A binder for this site on the AraC family transcriptional regulator of Corynebacterium hindlerae has to reconcile two kinds of chemistry. The helices, strands and loops of the surface present aliphatic, aromatic and proline side chains, which favor burial, alongside acidic and amide groups, which are costly to remove from water without a polar partner.

The target sequence is: MYLTDPHPDDFSVFDVAPVATVVVRRRAVSGAQVPQLYDAALARISAATKFGDVIAHGPPFSLFRSLGDTMDVDIGVPGVLTAVDPNLLVSELPGGPLARLSYRGPQEQLPLAWAEFSARIAGQGLATIGPTWESYVDHPHRTDLYSVVA

The starting design, a minibinder of 71 residues, is: RDEEELARLVRELAARMRQAREIREEFERWREENGEDDEEAERYYRYWFYYLMFEMRILIERILDLLARMQ

In silico complex, binder last:
Amino acid sequence: MYLTDPHPDDFSVFDVAPVATVVVRRRAVSGAQVPQLYDAALARISAATKFGDVIAHGPPFSLFRSLGDTMDVDIGVPGVLTAVDPNLLVSELPGGPLARLSYRGPQEQLPLAWAEFSARIAGQGLATIGPTWESYVDHPHRTDLYSVVA
Amino acid sequence: RDEEELARLVRELAARMRQAREIREEFERWREENGEDDEEAERYYRYWFYYLMFEMRILIERILDLLARMQ
């Protein structure tokens, strides 16, 4: 399972199958709403996992469906939903060729890591062609960035 | 003009990065002096830090978008 790779290269491109997920989905999220959204979403998933309604197969993530003045985001875990929960959706992380950058620096510089990641993808002659996501492998010490590429 | 907009975005990003570093450093000093006794103060610093993280991410995306168009 690539989402739990203990020793990734700094930057890599590789081909994987889609991964099933369970997410909280929100649209048109403003910056002021972000801290509360993350707190509530992660608490919901954690509770559902402890109760057995979610079987998690990997670390939590944020998938960015769009980023602009507001964002559309999925916050969740790789895994399966075993019971109906009106606040949780079954979804997936896309497969195909992915790029990954494993970030271990100061948390306030994570946005700059996205800029470096974009430059590394372009330097390989590739383009981002789908959603992007962050996987919180060892918060706050390691965050892996992902992009679908072609 | 794209160059003027790029300069504005870069200045704003620099200001937000300075703010985020200051909030993190202030929070770390506060925790060293007080432990984790005051959950309201801890929530305040955490939320301001993550709010700035989001704003910086949006600024980065706008800057990258602009650079792609300007080549």

The binder meets the target through two helices. Each candidate is made from, and compared with, the best design so far, called the parent. All structures and outcomes here are computed predictions rather than measurements, and real binding may differ.

The first candidate, Leu64Phe in helix 2, is predicted to destabilize the complex. The ring rests on target Ala115 just as leucine does, so its extra bulk finds no new partner. Elsewhere, binder Tyr50 and Ile60 gain contacts while Ile58 loses target Gly68, a mixed exchange that does not clearly explain the result.

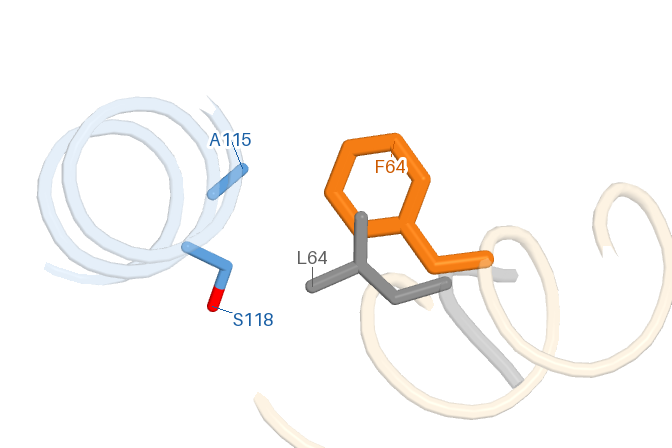
Leu64Phe beside target Ala115 and Ser118, with the old side chain in gray, the new one in orange and target residues in blue. Each close-up shows one of several predicted models, with close polar atoms joined by dashes; the text follows the consensus of the predictions, so the two can differ.

With Arg24His/Arg57Thr, predicted affinity falls sharply. In the parent, Arg24 of helix 1 forms a salt bridge with target Glu108, while Arg57 of helix 2 lies against target Phe64, Leu67 and Trp114 and pairs with Glu134. The mutant cannot be placed reliably on the target. Losing both reach and positive charge is a plausible cause, although the two mutations cannot be separated.

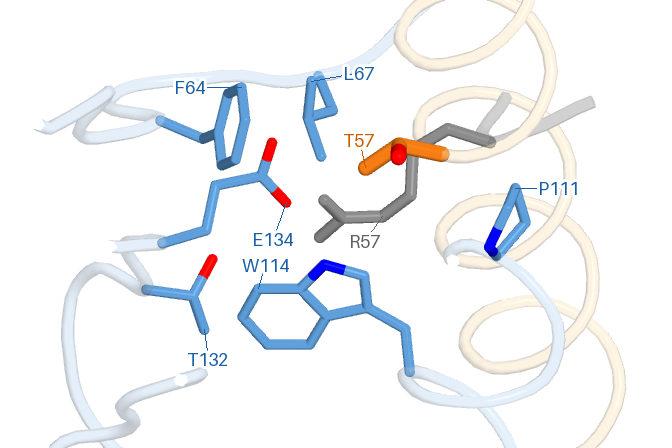
Arg57Thr among target Phe64, Leu67, Trp114 and Glu134.

Tyr50Phe, which removes a hydroxyl from helix 2, lowers predicted affinity. Tyrosine only grazes target His139, whereas phenylalanine settles against target Pro35. Since the added nonpolar contact brings no benefit, this position may prefer a side chain with a polar end.

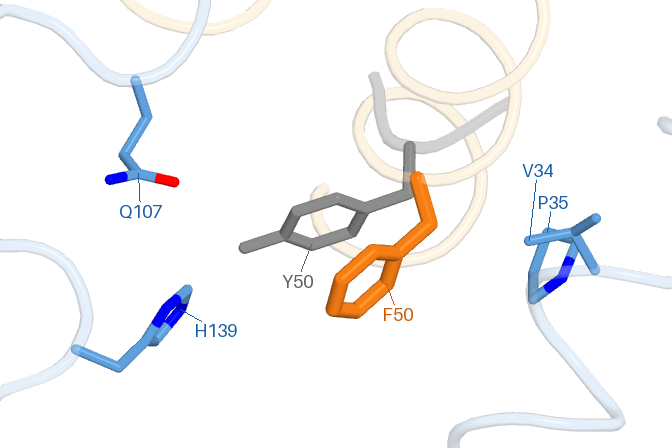
Tyr50Phe with target Val34, Pro35, Gln107 and His139.

The pair Met17Phe/Met53Ala is predicted to destabilize the complex severely. On helix 1, Phe17 keeps methionine's contact with target Leu112 and adds Gln109. On helix 2, Met53 fits against target Gln107, Glu108, Leu110 and Pro111, of which alanine scarcely reaches even the proline. The vacated space is a likely cost, though the ring at position 17 may contribute.

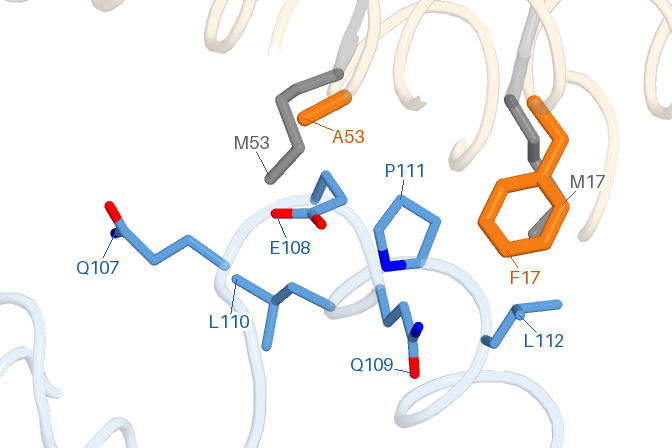
Met17Phe/Met53Ala along the target segment from Gln107 to Leu112.

Met56Lys also brings a steep fall in predicted affinity. This helix 2 methionine covers target Pro111, and with lysine no dependable binding arrangement emerges. A proline ring offers nothing to compensate a charge, so the penalty may come from partly burying the ammonium group.

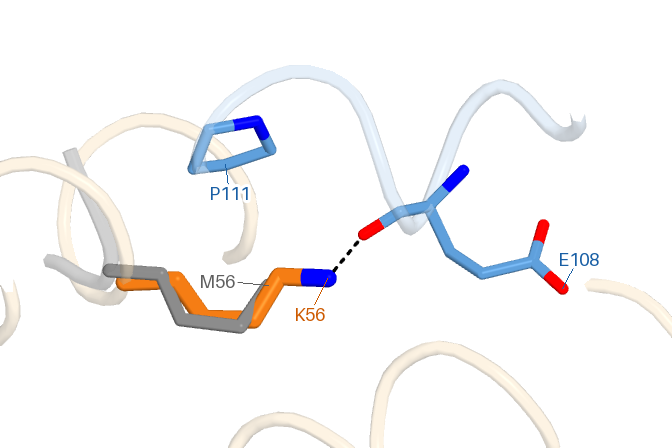
Met56Lys near target Glu108 and Pro111.

Met17Leu is predicted to stabilize the complex. The side chain trades target Leu112 for Glu108 and Gln109, and binder Arg21, one turn along helix 1, now also leans on that glutamate. The compact, branched leucine may seat the helix better against the methylene groups of these polar residues. This candidate becomes the parent.

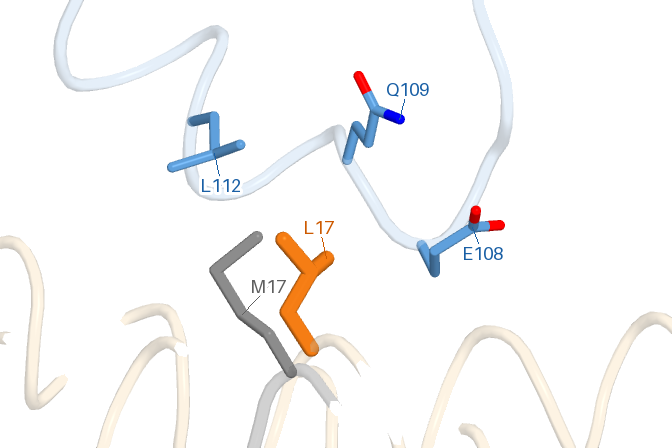
Met17Leu with target Glu108, Gln109 and Leu112.

Arg43Gln, in helix 2, leaves predicted affinity about where it was. Neither residue holds a persistent contact with the target, which probably explains why the charge is dispensable. Binder Leu17 picks up target Leu112 without evident benefit, and the parent is retained.

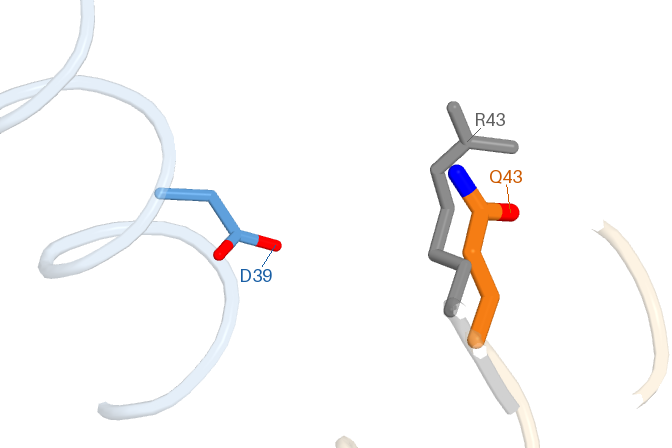
Arg43Gln and target Asp39.

Phe49Met/Ile58His, both in helix 2, makes little difference to the predicted stability of the complex. Methionine takes over the ring's contacts with target Gln107 and Glu108. Histidine gives up isoleucine's contact with target Leu67 but hydrogen bonds to Asp69 and the Gly68 backbone in the same loop. These bonds may merely repay the cost of shedding water and the lost packing. Neither mutation is kept.

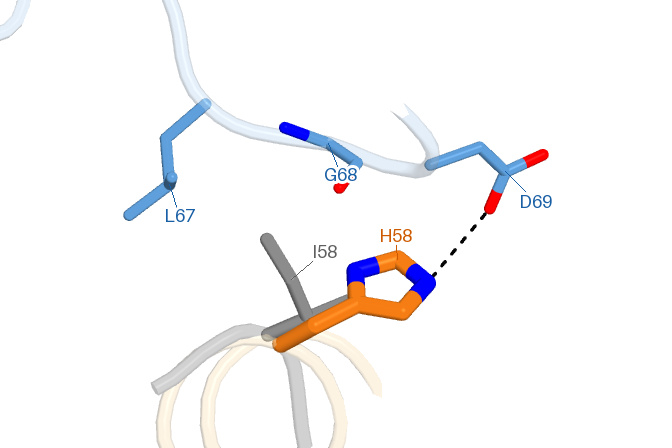
Ile58His at the target loop of Leu67, Gly68 and Asp69.

For Arg24Tyr/Phe54Leu, predicted affinity drops greatly, and the modelled position of the binder becomes uncertain. Tyrosine cannot reproduce the salt bridge to target Glu108, and leucine offers less surface than the helix 2 phenylalanine that sits against target Gly31, Val34 and Met71. Either loss, or both, could be responsible.

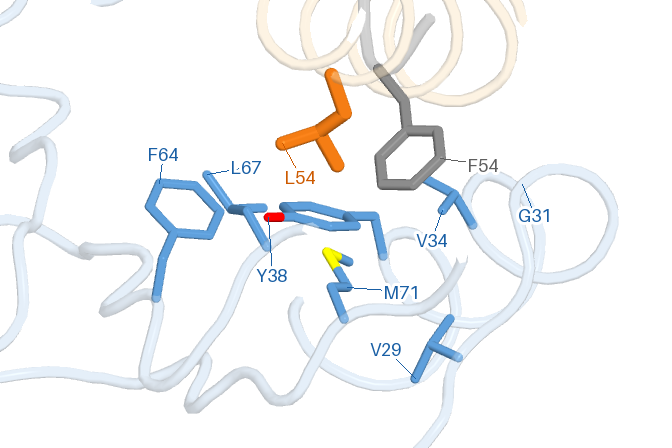
Phe54Leu amid target Gly31, Val34, Tyr38 and Met71.

Phe54Arg on its own is predicted to destabilize the complex strongly. Arginine retains target Val34, reaches Phe64, hydrogen bonds to Tyr38 and Tyr136 and forms a salt bridge with Glu134, but it abandons target Gly31 and Met71. The polar network apparently cannot pay for burying a charge in place of a well-fitted aromatic ring.

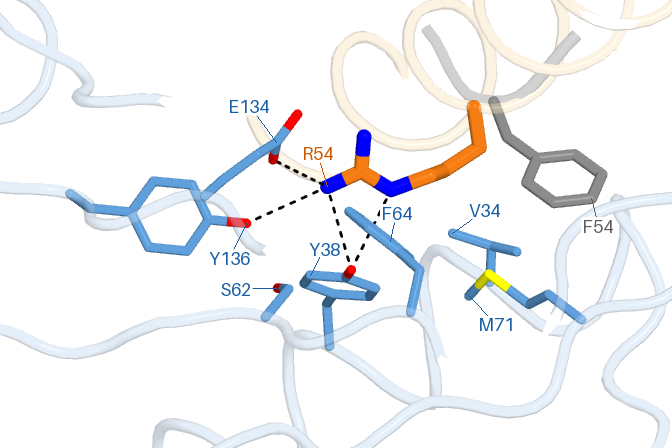
Phe54Arg with target Val34, Tyr38, Phe64, Met71, Glu134 and Tyr136.

Arg21Gly/Glu61Thr produces a large fall in predicted affinity. Glycine all but removes the contact of binder Arg21 with target Glu108, which binder Leu17 also loses, despite some new packing elsewhere. Position 61, in helix 2, only brushes target Leu67 before and after. Both replacements are poorer helix formers, so weakened helices may add to the cost of uncovering the target glutamate.

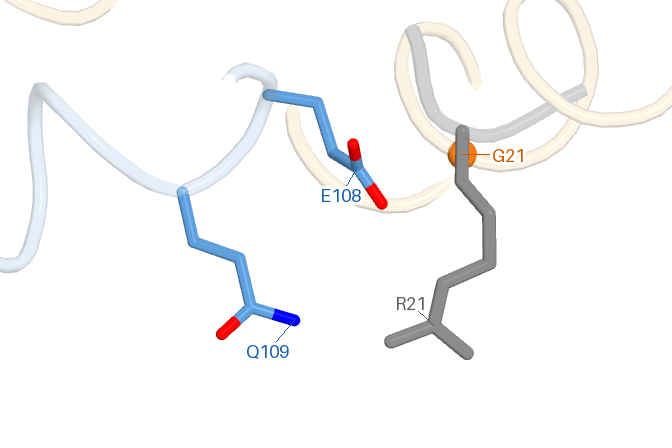
Arg21Gly opposite target Glu108 and Gln109.

After Ile60Val/Leu64Asn, predicted affinity is essentially unchanged. Valine preserves isoleucine's contacts with target Pro111 and Ala115, while asparagine replaces a glancing approach to target Ala115 and Ser118 with a hydrogen bond to the serine. This end of helix 2 seems to tolerate smaller side chains, but the parent stays as it is.

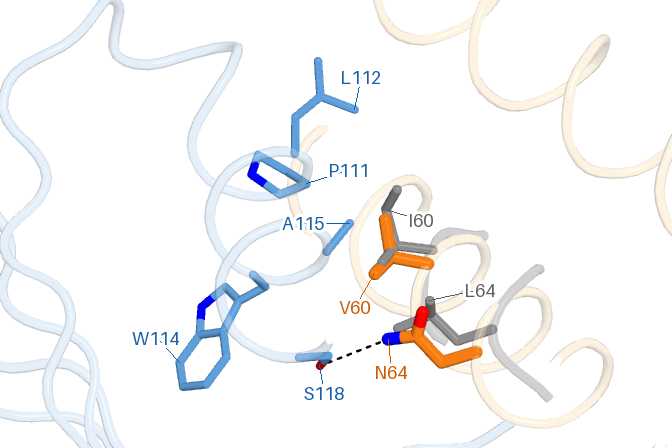
Ile60Val/Leu64Asn facing target Pro111, Ala115 and Ser118.

Ala20Asn/Arg46Val is predicted to destabilize the complex greatly, and no trustworthy bound structure results. In the parent, Ala20 of helix 1 lies at the fringe of target Glu108, and Arg46 of helix 2 forms a salt bridge with target Asp39. Asparagine may crowd the first site, and valine cannot supply the charge at the second; their shares of the loss are unknown.

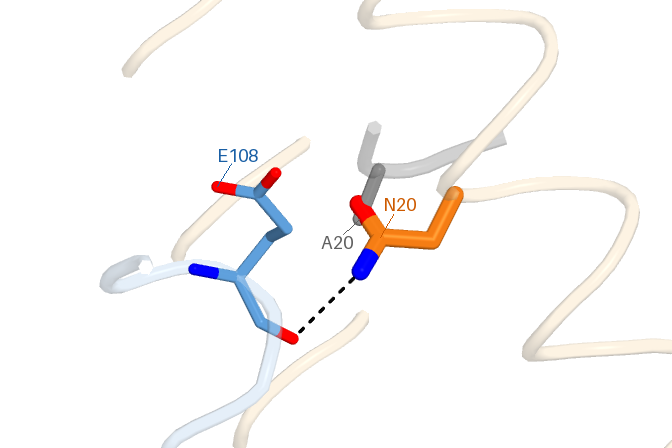
Ala20Asn next to target Glu108.

With Leu17His, predicted affinity falls. Histidine meets the same target residues as leucine, Glu108 and Gln109, so the contacts alone give no explanation. A flat, polar ring may fit this spot less well than a branched aliphatic group.

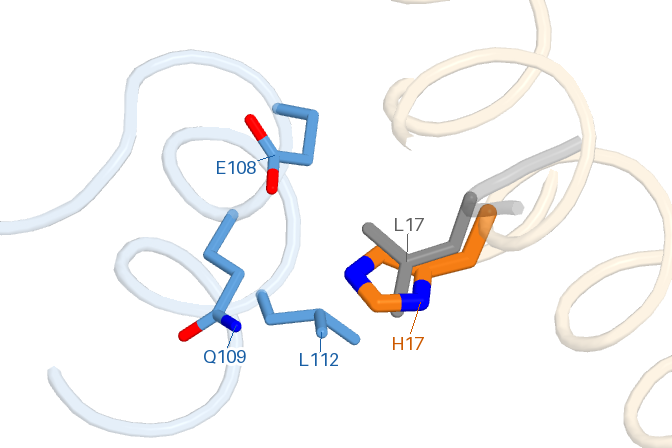
Leu17His with target Glu108, Gln109 and Leu112.

Met56Leu/Ile58Leu lowers predicted affinity sharply. Yet Leu56 still covers target Pro111, and Leu58 still meets target Leu67 and Gly68, while binder Leu17 shifts from target Glu108 to Leu112. Such modest differences hardly account for the size of the loss. Altered branching at either position may disturb how the helices sit, even though hydrophobic character is conserved.

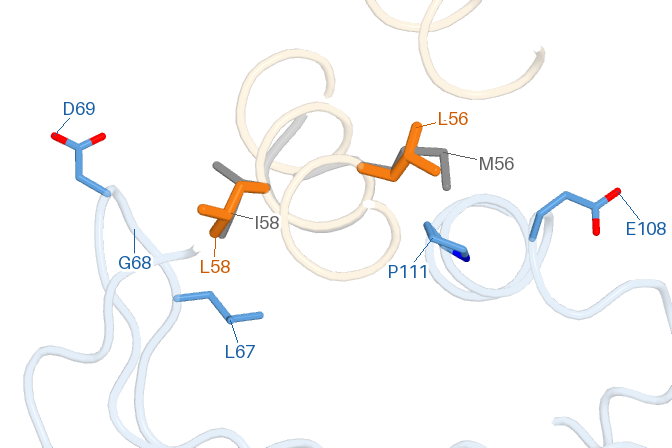
Met56Leu/Ile58Leu with target Leu67, Gly68 and Pro111.

Glu61Asp, which shortens the side chain by one methylene, is predicted to destabilize the complex. Both acids make only marginal contact with target Leu67, leaving no clear cause at the interface. Aspartate, like the threonine tried earlier, favors a helix less than glutamate does, so the cost may lie within the binder.

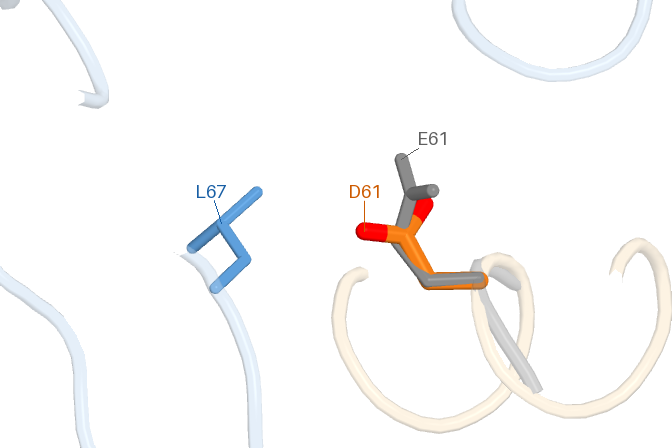
Glu61Asp beside target Leu67.

With Tyr50Arg/Ile60Val, predicted affinity rises. The parent's Tyr50 rests on target Pro35; arginine keeps that contact, extends to target Tyr38 and forms a salt bridge with Asp39. Valine again holds target Pro111 and Ala115. A long chain ending in a positive charge suits a nonpolar patch bordered by an acid, which may explain the gain, although neither mutation is tested alone. Both are carried forward.

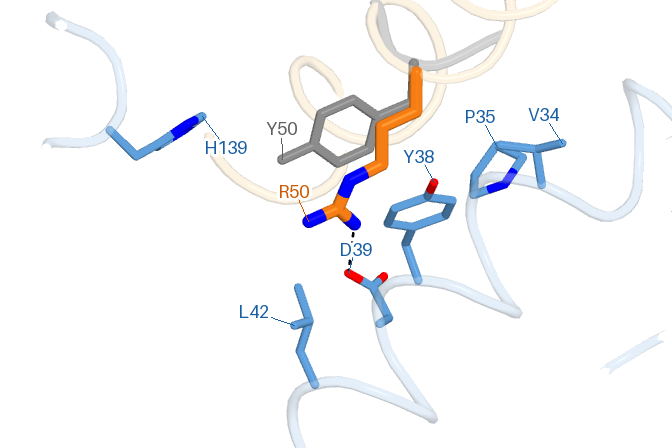
Tyr50Arg with target Pro35, Tyr38 and Asp39.

The best design overall is therefore Met17Leu/Tyr50Arg/Ile60Val. Its predicted affinity is far above that of the starting design, and its interface is modelled with confidence.

Its sequence is: RDEEELARLVRELAARLRQAREIREEFERWREENGEDDEEAERYYRYWFRYLMFEMRILVERILDLLARMQ

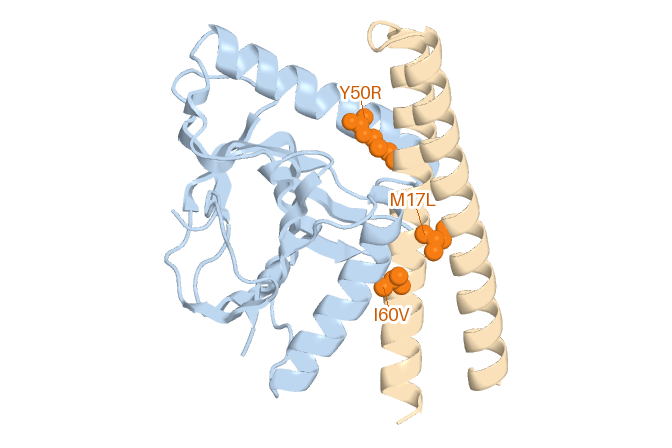
The final complex, with the target in pale blue, the binder in pale orange and the side chains from Met17Leu/Tyr50Arg/Ile60Val as orange spheres.

The predictions favor a binder whose second helix supplies a closely fitted nonpolar center. This means an aromatic ring at position 54 against target Gly31, Val34 and Met71, methionines at 53 and 56 around target Pro111, and valine or isoleucine at 60 beside target Ala115. On the first helix, leucine is the preferred residue among those tried at 17, facing target Glu108 and Gln109.

Around this center the predictions favor arginines, with positions 21 and 24 at target Glu108, 46 and 50 at target Asp39, and the untested 62 at target Asp69. Binder Arg57 lies along target Phe64, Leu67 and Trp114, although its initial salt bridge is not seen in the final model. Several of these preferences rest on paired mutations and remain tentative. Positions 43 and 49 appear more permissive, and 64 accepts asparagine alongside Val60.

The changes to avoid, on these predictions, are a charge at 54 or 56, phenylalanine at 50 or 64, shortening Met53 or the interface arginines, poor helix formers at 21 or 61, and leucine at 56 and 58 together. Added hydrogen bonds do not by themselves raise predicted affinity, particularly where they replace nonpolar packing.